The target is the sulfur reduction protein DsrE from Shewanella, possibly one domain of it. The binder is a nanobody, a single antibody domain that reaches its target mostly through three loops, CDR1 to CDR3.

Target sequence: MKQIAVIFRTAPHRNGKAREGLEFALLAANLDQQVSLIFLDEGIFNLLAAQQPELIGNKDYIASFKAVDFYDIEPVLVAEEALAKFSLTQADLLYPASVSNAASIQQHLQSVDEVLVF

Starting nanobody: QVQLVESGGGVVQTGDSLMLSCTVSGHTSSISSVGWFRQTPRKQREFVAAILWDDSFPIYGNSVKGRFTVSRDNAKNMVYLRMNSLKPEDTAVYFCAVRNRSGKGRSEAERYEYWGQGTQVTVSS

This is the structural model for those sequences.
């Protein structure tokens, strides 16, 4: 069993990377890998319920986050500094990600076998 | 305890449609999802689709996305798998299974506690 952290740094629909990252995470979890998700910078916008009107395939994004629980993907971390930068709180998020500081995220990343950035 | 009975299997031709049913009975208050799986003699059991129990939200495996639809009749505690555009590679024994809210783990066997007996679907070319 491999431990894989998937980092999201880009907003949805900017260049397709967020969709690729979610698809990779779900595939890896289906193949019995331990997957965690980390949302940094503009990647936190992938967690916002209120973005639905701007997103083509918004239905697919909602499906992906319901699947996160289905596949037991954990932990799901969001950077507190990114939330603060955009004046957001945990209550604004589509998924109840754990708000984490940079040190805790770095410690988690050092504990996994693979890190992928999208 | 939960009991599951699949029905609707049979022999069909390539391109046909078929609908499978899963009757869910017993203690259903702790169910988190009902899943459909399929098994051929030479391969590991493959996830096909699931429906989340609380809101009837569907989740699909990649090999069937766009061709299969899972749905639920809440009044009858029945779950359906509608299979369209069937191909010979869809030939398998199809099982429904129940995942309880306490079910966790890496493998489908660890997540799904109760399984039906299975129904054969055969798609001829």
């Amino acid at each position: 069993m491999k431990q894989i952290a998937v980092i999201f740094r880009t907003a949805p629909h900017r260049n397709g990377k967020a969709r690729e990252g979610l698809e990779f995470a779900l595939l890896a979890a289906n193949l019995d890998q331990q997957v965690s998700l980390i949302f940094l910078d503009e990647g936190i916008f992938n967690l916002l319920a209120a973005q639905q009107p701007e997103l083509i395939g918004n239905k697919d994004y909602i499906a992906s986050f319901k699947a996160v629980d289905f596949y037991d993907i954990e932990p799901v971390l969001v950077a507190e500094e990114a939330l603060a930068k955009f004046s957001l709180t945990q209550a604004d998020l589509l998924y109840p990600a754990s708000v984490s500081n940079a040190a805790s995220i770095q410690q988690h990343l050092q504990s996994v076998d693979e890190v992928l950035v999208f | 305890q939960v009991q599951l009975v699949e029905s609707g299997g049979g022999v069909v031709q390539t391109g046909d449609s078929l609908m499978l049913s899963c009757t869910v009975s017993g203690h259903t208050s702790s169910i988190s999802s009902v899943g459909w799986f399929r098994q051929t003699p030479r391969k590991q059991r493959e996830f096909v689709a699931a429906i989340l129990w609380d809101d009837s939200f569907p989740i699909y495996g990649n090999s069937v996305k766009g061709r299969f639809t899972v749905s639920r009749d809440n009044a009858k505690n029945m779950v359906y798998l509608r299979m369209n555009s069937l191909k010979p590679e869809d030939t398998a024994v199809y099982f429904c299974a129940v995942r309880n809210r306490s079910g966790k783990g890496r493998s489908e066997a660890e997540r799904y506690e109760y399984w039906g007996q299975g129904t054969q679907v055969t798609v001829s070319s």

Structures and binding outcomes alike come from a computational model; nobody has measured them. Numbering runs straight along each chain.

The target site combines helix residues (Leu27, Ala29, Asn30, Ala63, Lys66, Ala67, Phe70, Tyr71), the strand residue Gln34, and the loop residues Met1, Asp32 and Asp72. It therefore offers greasy and aromatic surface beside both positive and negative charge. The starting nanobody has no reliably modelled pose here. Each round tests mutations on the incumbent, the best design so far.

### Round 1: positions 33, 57 and 105

Q: Compare the S33G (CDR1), F57H (CDR2), G105A (CDR3) variant with the incumbent: which is predicted to bind the target more tightly?

A: The incumbent is, so it stays. Neither design has a dependable pose, so no contact can be credited or blamed. Chemically, F57H trades a greasy ring for a more polar one, while S33G and G105A are small changes in size and flexibility.

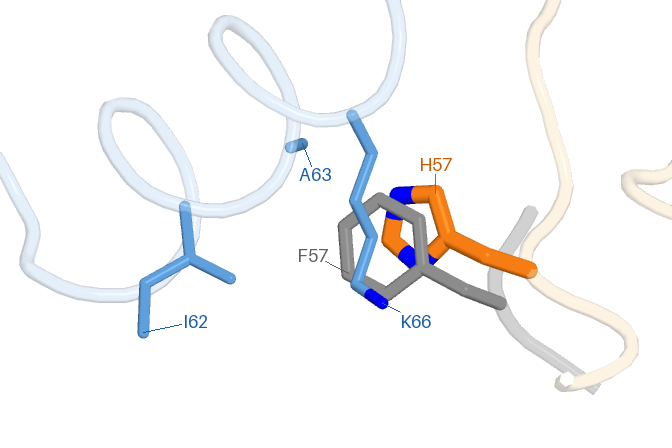
Close-up of F57H near the target's Ile62, Ala63 and Lys66, with the old side chain gray, the new one orange and target residues blue. Here and below, any dashes link polar atoms that lie close in one sampled model; the text counts only contacts that most of the models share.

### Round 2: positions 57, 59 and 99

Q: Does combining F57Y and I59V (both CDR2) with R99Y (CDR3) make this a better binder?

A: No, a worse one is predicted, and the incumbent stays. Poses remain uncertain on both sides, so the contacts explain nothing. F57Y adds a hydroxyl, I59V trims a greasy side chain, and R99Y swaps a positive charge for an aromatic ring.

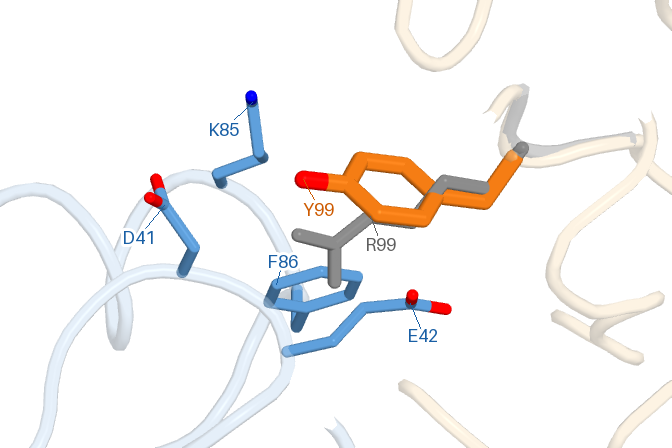
Close-up of R99Y with the target's Asp41, Glu42, Lys85 and Phe86, the old binder laid onto the new pose.

### Round 3: positions 52, 55 and 107

Q: Is the L52A, D55S (both CDR2), S107T (CDR3) variant worth synthesizing if the goal is tighter predicted binding?

A: No, its predicted binding is worse, and the incumbent stays. Again there is no trustworthy pose to consult. L52A removes greasy bulk, D55S removes a negative charge, and S107T adds one methyl group; the prediction cannot say which matters.

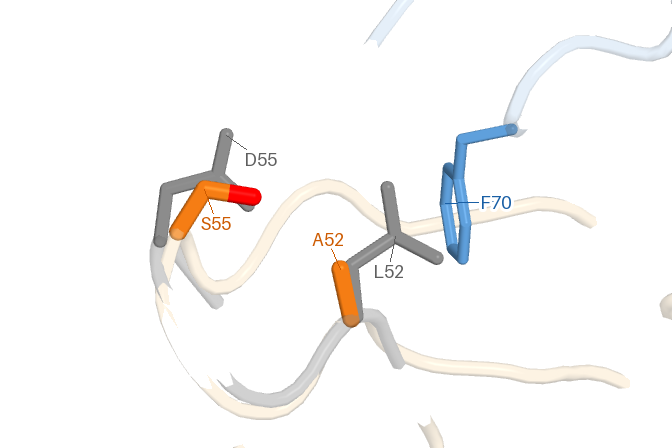
Close-up of D55S and L52A with the target's Phe70, the old binder laid onto the new pose.

### Round 4: positions 33, 57 and 107

Q: Is the S33V (CDR1), F57W (CDR2), S107K (CDR3) variant better, worse, or the same as the incumbent for binding the target?

A: Worse, by prediction, so the incumbent stays. The contacts are still unresolved before and after. S33V and F57W add greasy bulk, and S107K adds a long, positively charged chain, but the cause stays open.

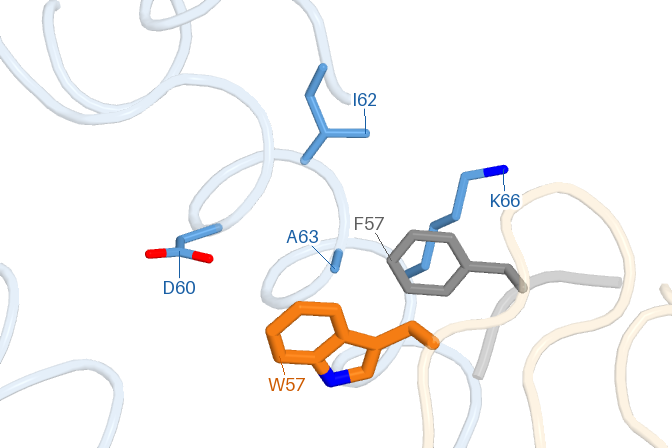
Close-up of F57W near the target's Asp60, Ile62, Ala63 and Lys66.

### Round 5: positions 56, 108 and 112

Q: Would you expect S56D (CDR2) with E108L and Y112F (both CDR3) to help this binder engage the target?

A: Yes, it should help greatly; this variant becomes the incumbent. A confident pose now appears. Leu108 packs against the target's Phe70 and Tyr71, and its backbone hydrogen-bonds to Asp32. Phe112 also packs on Phe70, while Asp56 makes no lasting contact. A likely reason is that greasy leucine suits this aromatic surface beside Asp32 better than negatively charged glutamate, though the three mutations were not separated.

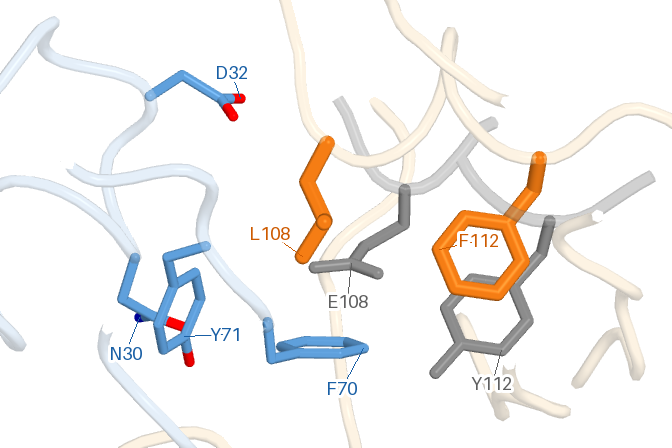
Close-up of E108L and Y112F with the target's Asn30, Asp32, Phe70 and Tyr71.

### Round 6: positions 99, 108 and 112

Q: If we make R99T, L108I and F112N, all in CDR3, do we lose predicted affinity?

A: Yes, predicted affinity falls sharply, and the incumbent stays. In the incumbent, Arg99's side chain hydrogen-bonds to the backbone of the target's Phe70 and forms a salt bridge with Asp72, while Leu108 and Phe112 cover the aromatic patch. The variant has no reliable pose. Neutral threonine cannot replace the salt bridge, which may contribute to the loss.

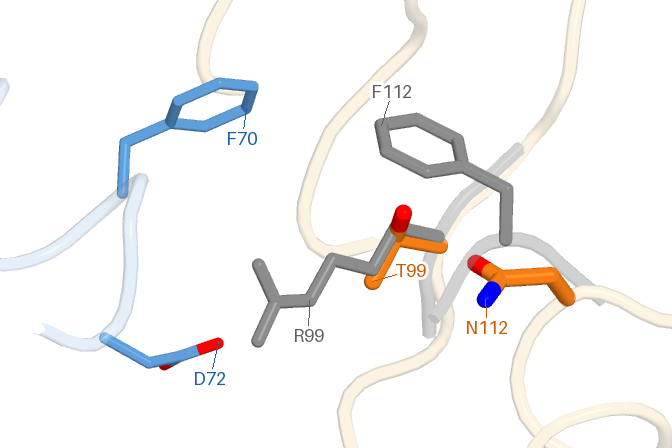
Close-up of R99T and F112N with the target's Phe70 and Asp72, the variant laid onto the earlier design's pose.

### Round 7: positions 57, 99 and 104

Q: Compare the F57Q (CDR2), R99W, K104Y (both CDR3) variant with the incumbent: which is predicted to bind the target more tightly?

A: The incumbent is, by a wide margin, and it stays. Its Phe57 packs on the target's Ala63 and Lys66, and its Arg99 pairs with Asp72; Lys104 has no stable contact. The variant's pose cannot be trusted. Tryptophan is large but uncharged, so losing the attraction to Asp72 is one plausible factor.

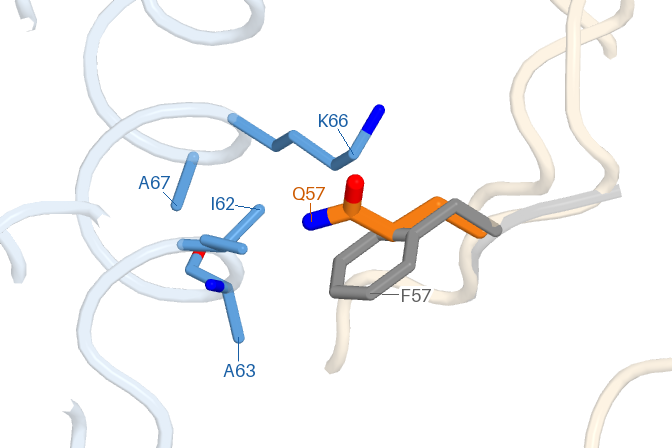
Close-up of F57Q with the target's Ile62, Ala63, Lys66 and Ala67, the variant laid onto the earlier design's pose.

### Round 8: positions 106, 107 and 111

Q: Does adding R106L, S107T and R111A, all in CDR3, make this a better binder?

A: Yes, it is predicted to be better, and it becomes the incumbent. Yet much contact disappears. Arg106 packed on the target's Met1 and made a backbone hydrogen bond to Gln34; Leu106 only grazes both. Arg111's side chain bonded to Tyr71's backbone and paired with Asp72; Ala111 holds nothing. Only Thr107 gains, packing on Asp32 where Ser107 made slight contact. These contacts do not explain the improvement.

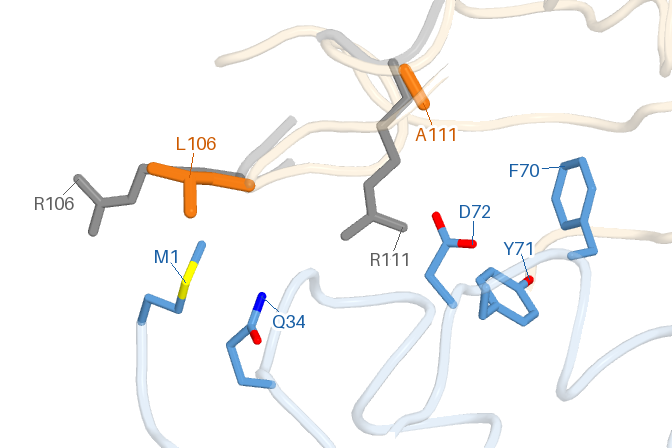
Close-up of R111A and R106L with the target's Met1, Gln34, Phe70, Tyr71 and Asp72.

### Round 9: positions 101, 102 and 106

Q: Is the R101K, S102D, L106R variant, changed only in CDR3, worth synthesizing if the goal is tighter predicted binding?

A: Probably not; predicted binding looks about unchanged, and the incumbent stays. Positions 101 and 102 lack stable target contacts before and after, which may be why changing them matters little. Arg106 packs on Met1 more firmly than Leu106, with no clear overall gain.

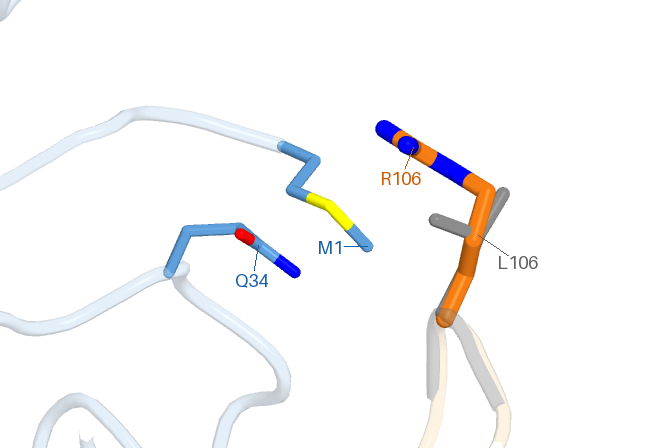
Close-up of L106R with the target's Met1 and Gln34.

### Round 10: positions 56, 107 and 108

Q: Is the D56S (CDR2), T107S, L108K (both CDR3) variant better, worse, or the same as the incumbent for binding the target?

A: Much worse, by prediction, so the incumbent stays. Lys108 gains a salt bridge with the target's Asp32 and a side-chain hydrogen bond to Asn30's backbone, and it packs on Asn30 and Tyr71. It loses Leu108's packing on Phe70 and backbone bond to Asp32. Ser107 touches Asp32 only lightly, and the binder's Asn62 lets go of Leu27. Position 56 is without stable contact either way. Perhaps the new charge pair does not repay the lost greasy packing.

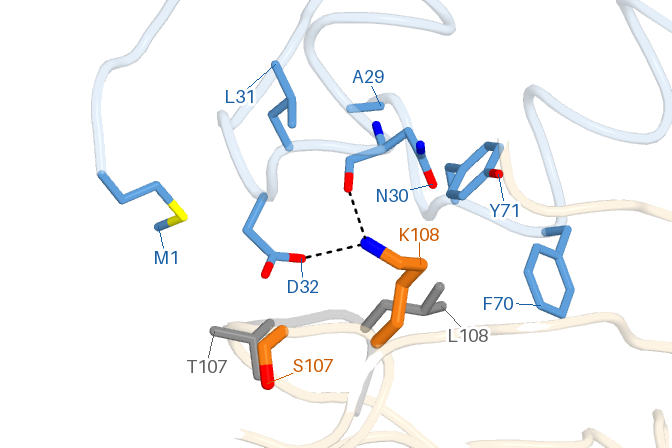
Close-up of L108K and T107S with the target's Met1, Ala29, Asn30, Leu31, Asp32, Phe70 and Tyr71.

### Round 11: positions 50, 57 and 99

Q: Would you expect A50V and F57Q (both CDR2) with R99H (CDR3) to help this binder engage the target?

A: No, it should hinder engagement badly, and the incumbent stays. The incumbent's Ala50 packs on the target's Phe70, Phe57 covers Ala63 and Lys66, and Arg99 grips Phe70's backbone and Asp72. The variant has no dependable pose to show what survives. Histidine is often uncharged, so a weaker pull on Asp72 may be part of the reason.

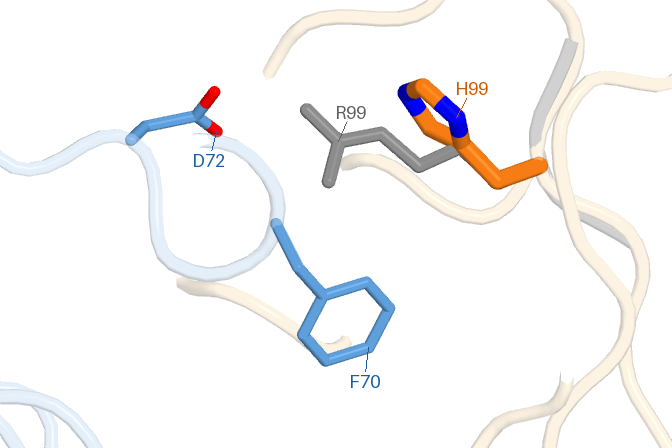
Close-up of R99H with the target's Phe70 and Asp72, the variant laid onto the earlier design's pose.

### Round 12: positions 108, 111 and 112

Q: If we make L108I, A111R and F112Y, all in CDR3, do we lose predicted affinity?

A: No, we are predicted to gain it, and this variant becomes the incumbent. Ile108 keeps the packing on the target's Phe70 and Tyr71 and the backbone bond to Asp32, and adds packing on Asn30. Arg111 regains its side-chain bond to Tyr71's backbone and its salt bridge with Asp72. In exchange, Tyr112 only brushes Phe70, and Lys104 loses its salt bridge with Asp72. Arginine's charge opposite Asp72 may help, but the mutations came together.

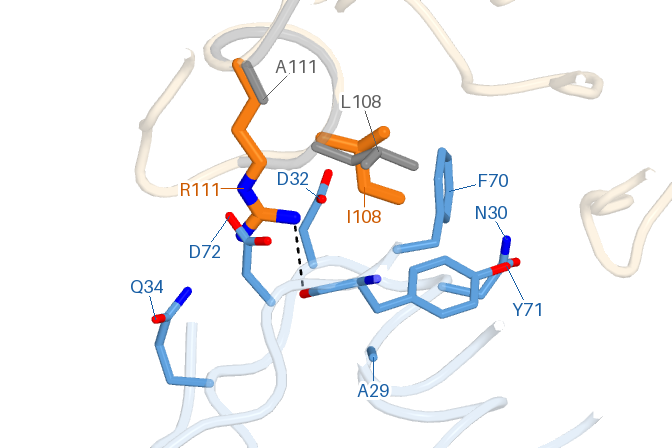
Close-up of L108I and A111R with the target's Ala29, Asn30, Asp32, Gln34, Phe70, Tyr71 and Asp72.

### Round 13: positions 50, 99 and 108

Q: Compare the A50K (CDR2), R99G, I108H (both CDR3) variant with the incumbent: which is predicted to bind the target more tightly?

A: The incumbent is, by far, and it stays. All three of its original residues touch the target's Phe70: Ala50 and Ile108 by packing, Arg99 by a hydrogen bond to Phe70's backbone. The variant yields no reliable pose. Glycine has no side chain to reach Asp72, a plausible part of the loss.

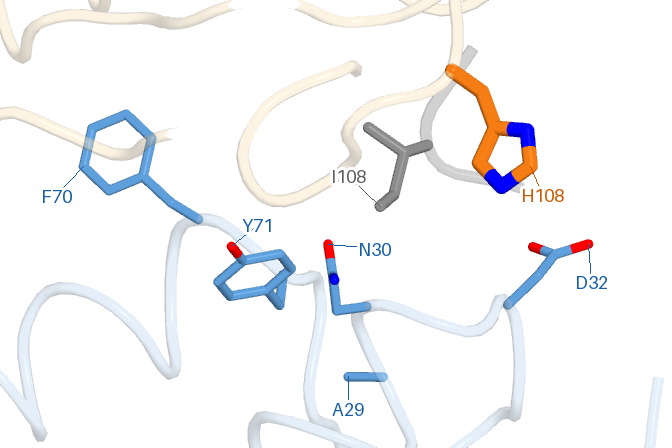
Close-up of I108H with the target's Ala29, Asn30, Asp32, Phe70 and Tyr71.

### Round 14: positions 107, 108 and 111

Q: Does combining T107V, I108Y and R111K, all in CDR3, make this a better binder?

A: No, a far worse one is predicted, and the incumbent stays. Its Thr107 packs on the target's Asp32, Ile108 on Asn30, Phe70 and Tyr71, and Arg111 pairs with Asp72. The variant's pose is unclear. Lysine keeps the positive charge, so charge alone does not account for the drop; tyrosine's greater bulk at 108 may fit poorly.

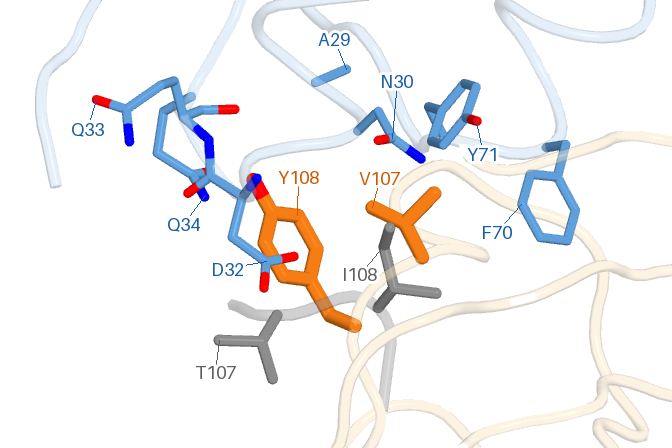
Close-up of I108Y and T107V with the target's Ala29, Asn30, Asp32, Gln33, Gln34, Phe70 and Tyr71, the variant laid onto the earlier design's pose.

### Round 15: positions 55, 104 and 111

Q: Is the D55S (CDR2), K104D, R111Y (both CDR3) variant worth synthesizing if the goal is tighter predicted binding?

A: No, its predicted binding is far worse, and the incumbent stays. The incumbent's Asp55 forms a salt bridge with the target's Lys66, Arg111 forms another with Asp72, and Lys104 lightly touches Asp72. The variant shows no confident pose to replace these. The mutations strip out matched charges and add a negative one at 104, near Asp72, which may hurt.

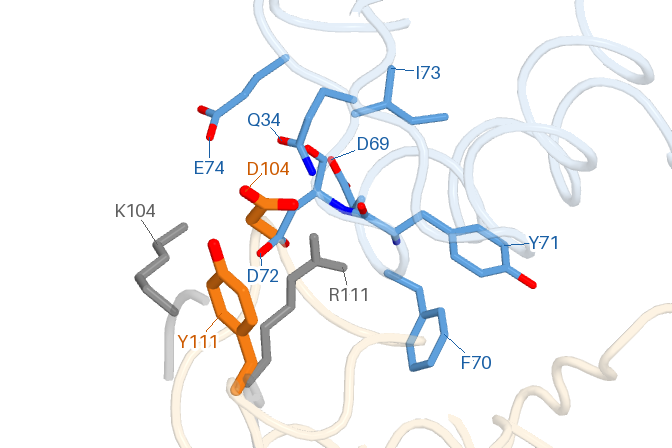
Close-up of R111Y and K104D with the target's Gln34, Asp69, Phe70, Tyr71, Asp72, Ile73 and Glu74, the variant laid onto the earlier design's pose.

### Round 16: positions 55, 99 and 104

Q: Is the D55W (CDR2), R99N, K104A (both CDR3) variant better, worse, or the same as the incumbent for binding the target?

A: Much worse, by prediction, so the incumbent stays. Asp55's salt bridge to the target's Lys66 and Arg99's to Asp72 both depend on charge, which tryptophan and asparagine lack. That may explain the drop, although the variant has no trustworthy pose to confirm it.

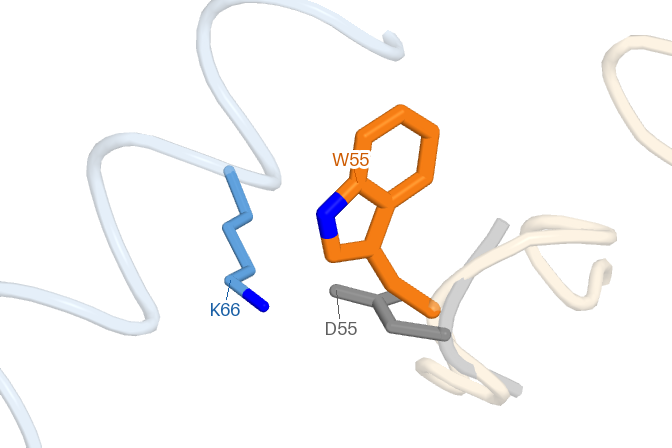
Close-up of D55W with the target's Lys66, the variant laid onto the earlier design's pose.

### The overall best

The best design is the round 12 variant, predicted to bind far better than the start. It differs from the start by S56D, R106L, S107T and E108I; positions 111 and 112 are back to their original residues.

Final nanobody: QVQLVESGGGVVQTGDSLMLSCTVSGHTSSISSVGWFRQTPRKQREFVAAILWDDDFPIYGNSVKGRFTVSRDNAKNMVYLRMNSLKPEDTAVYFCAVRNRSGKGLTIAERYEYWGQGTQVTVSS

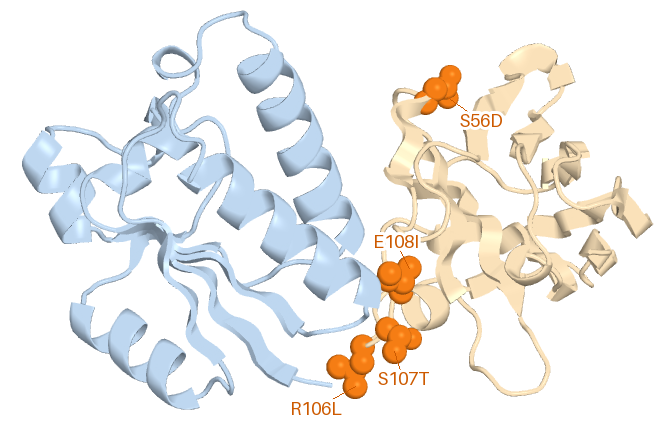
The whole final complex, with the target pale blue, the binder pale orange and the side chains that differ from the start shown as orange spheres.

### What this target wants from a binder

The predictions favor a greasy center ringed by matched charges. At the center, binder position 108 wants a mid-sized greasy side chain, leucine or isoleucine, against the target's Phe70 and Tyr71; lysine, histidine and tyrosine appear only in losing rounds. The binder's Phe47, Ala50, Phe57 and Ile59 extend this packing, with Phe57 over Ala63 and Lys66. Every replacement tried at 50, 57 or 59 falls in a losing round, always with company.

Around the center, the binder's Arg99 faces Asp72 and its Asp55 faces Lys66. No substitute at either position appears in a winning round, so keeping those charges is the safer choice. Arg111 also pairs with Asp72, but alanine there was part of an improved design, so it looks helpful rather than essential. Thr107 is favored beside Asp32, with its separate effect unproven. Position 106 seems tolerant, since leucine and arginine come out alike in company with two quiet changes.

What to avoid, then, is removing the charges that face Asp72 and Lys66, or placing charged or oversized side chains at 108. Because mutations always came in threes, these are leanings, best tested one mutation at a time.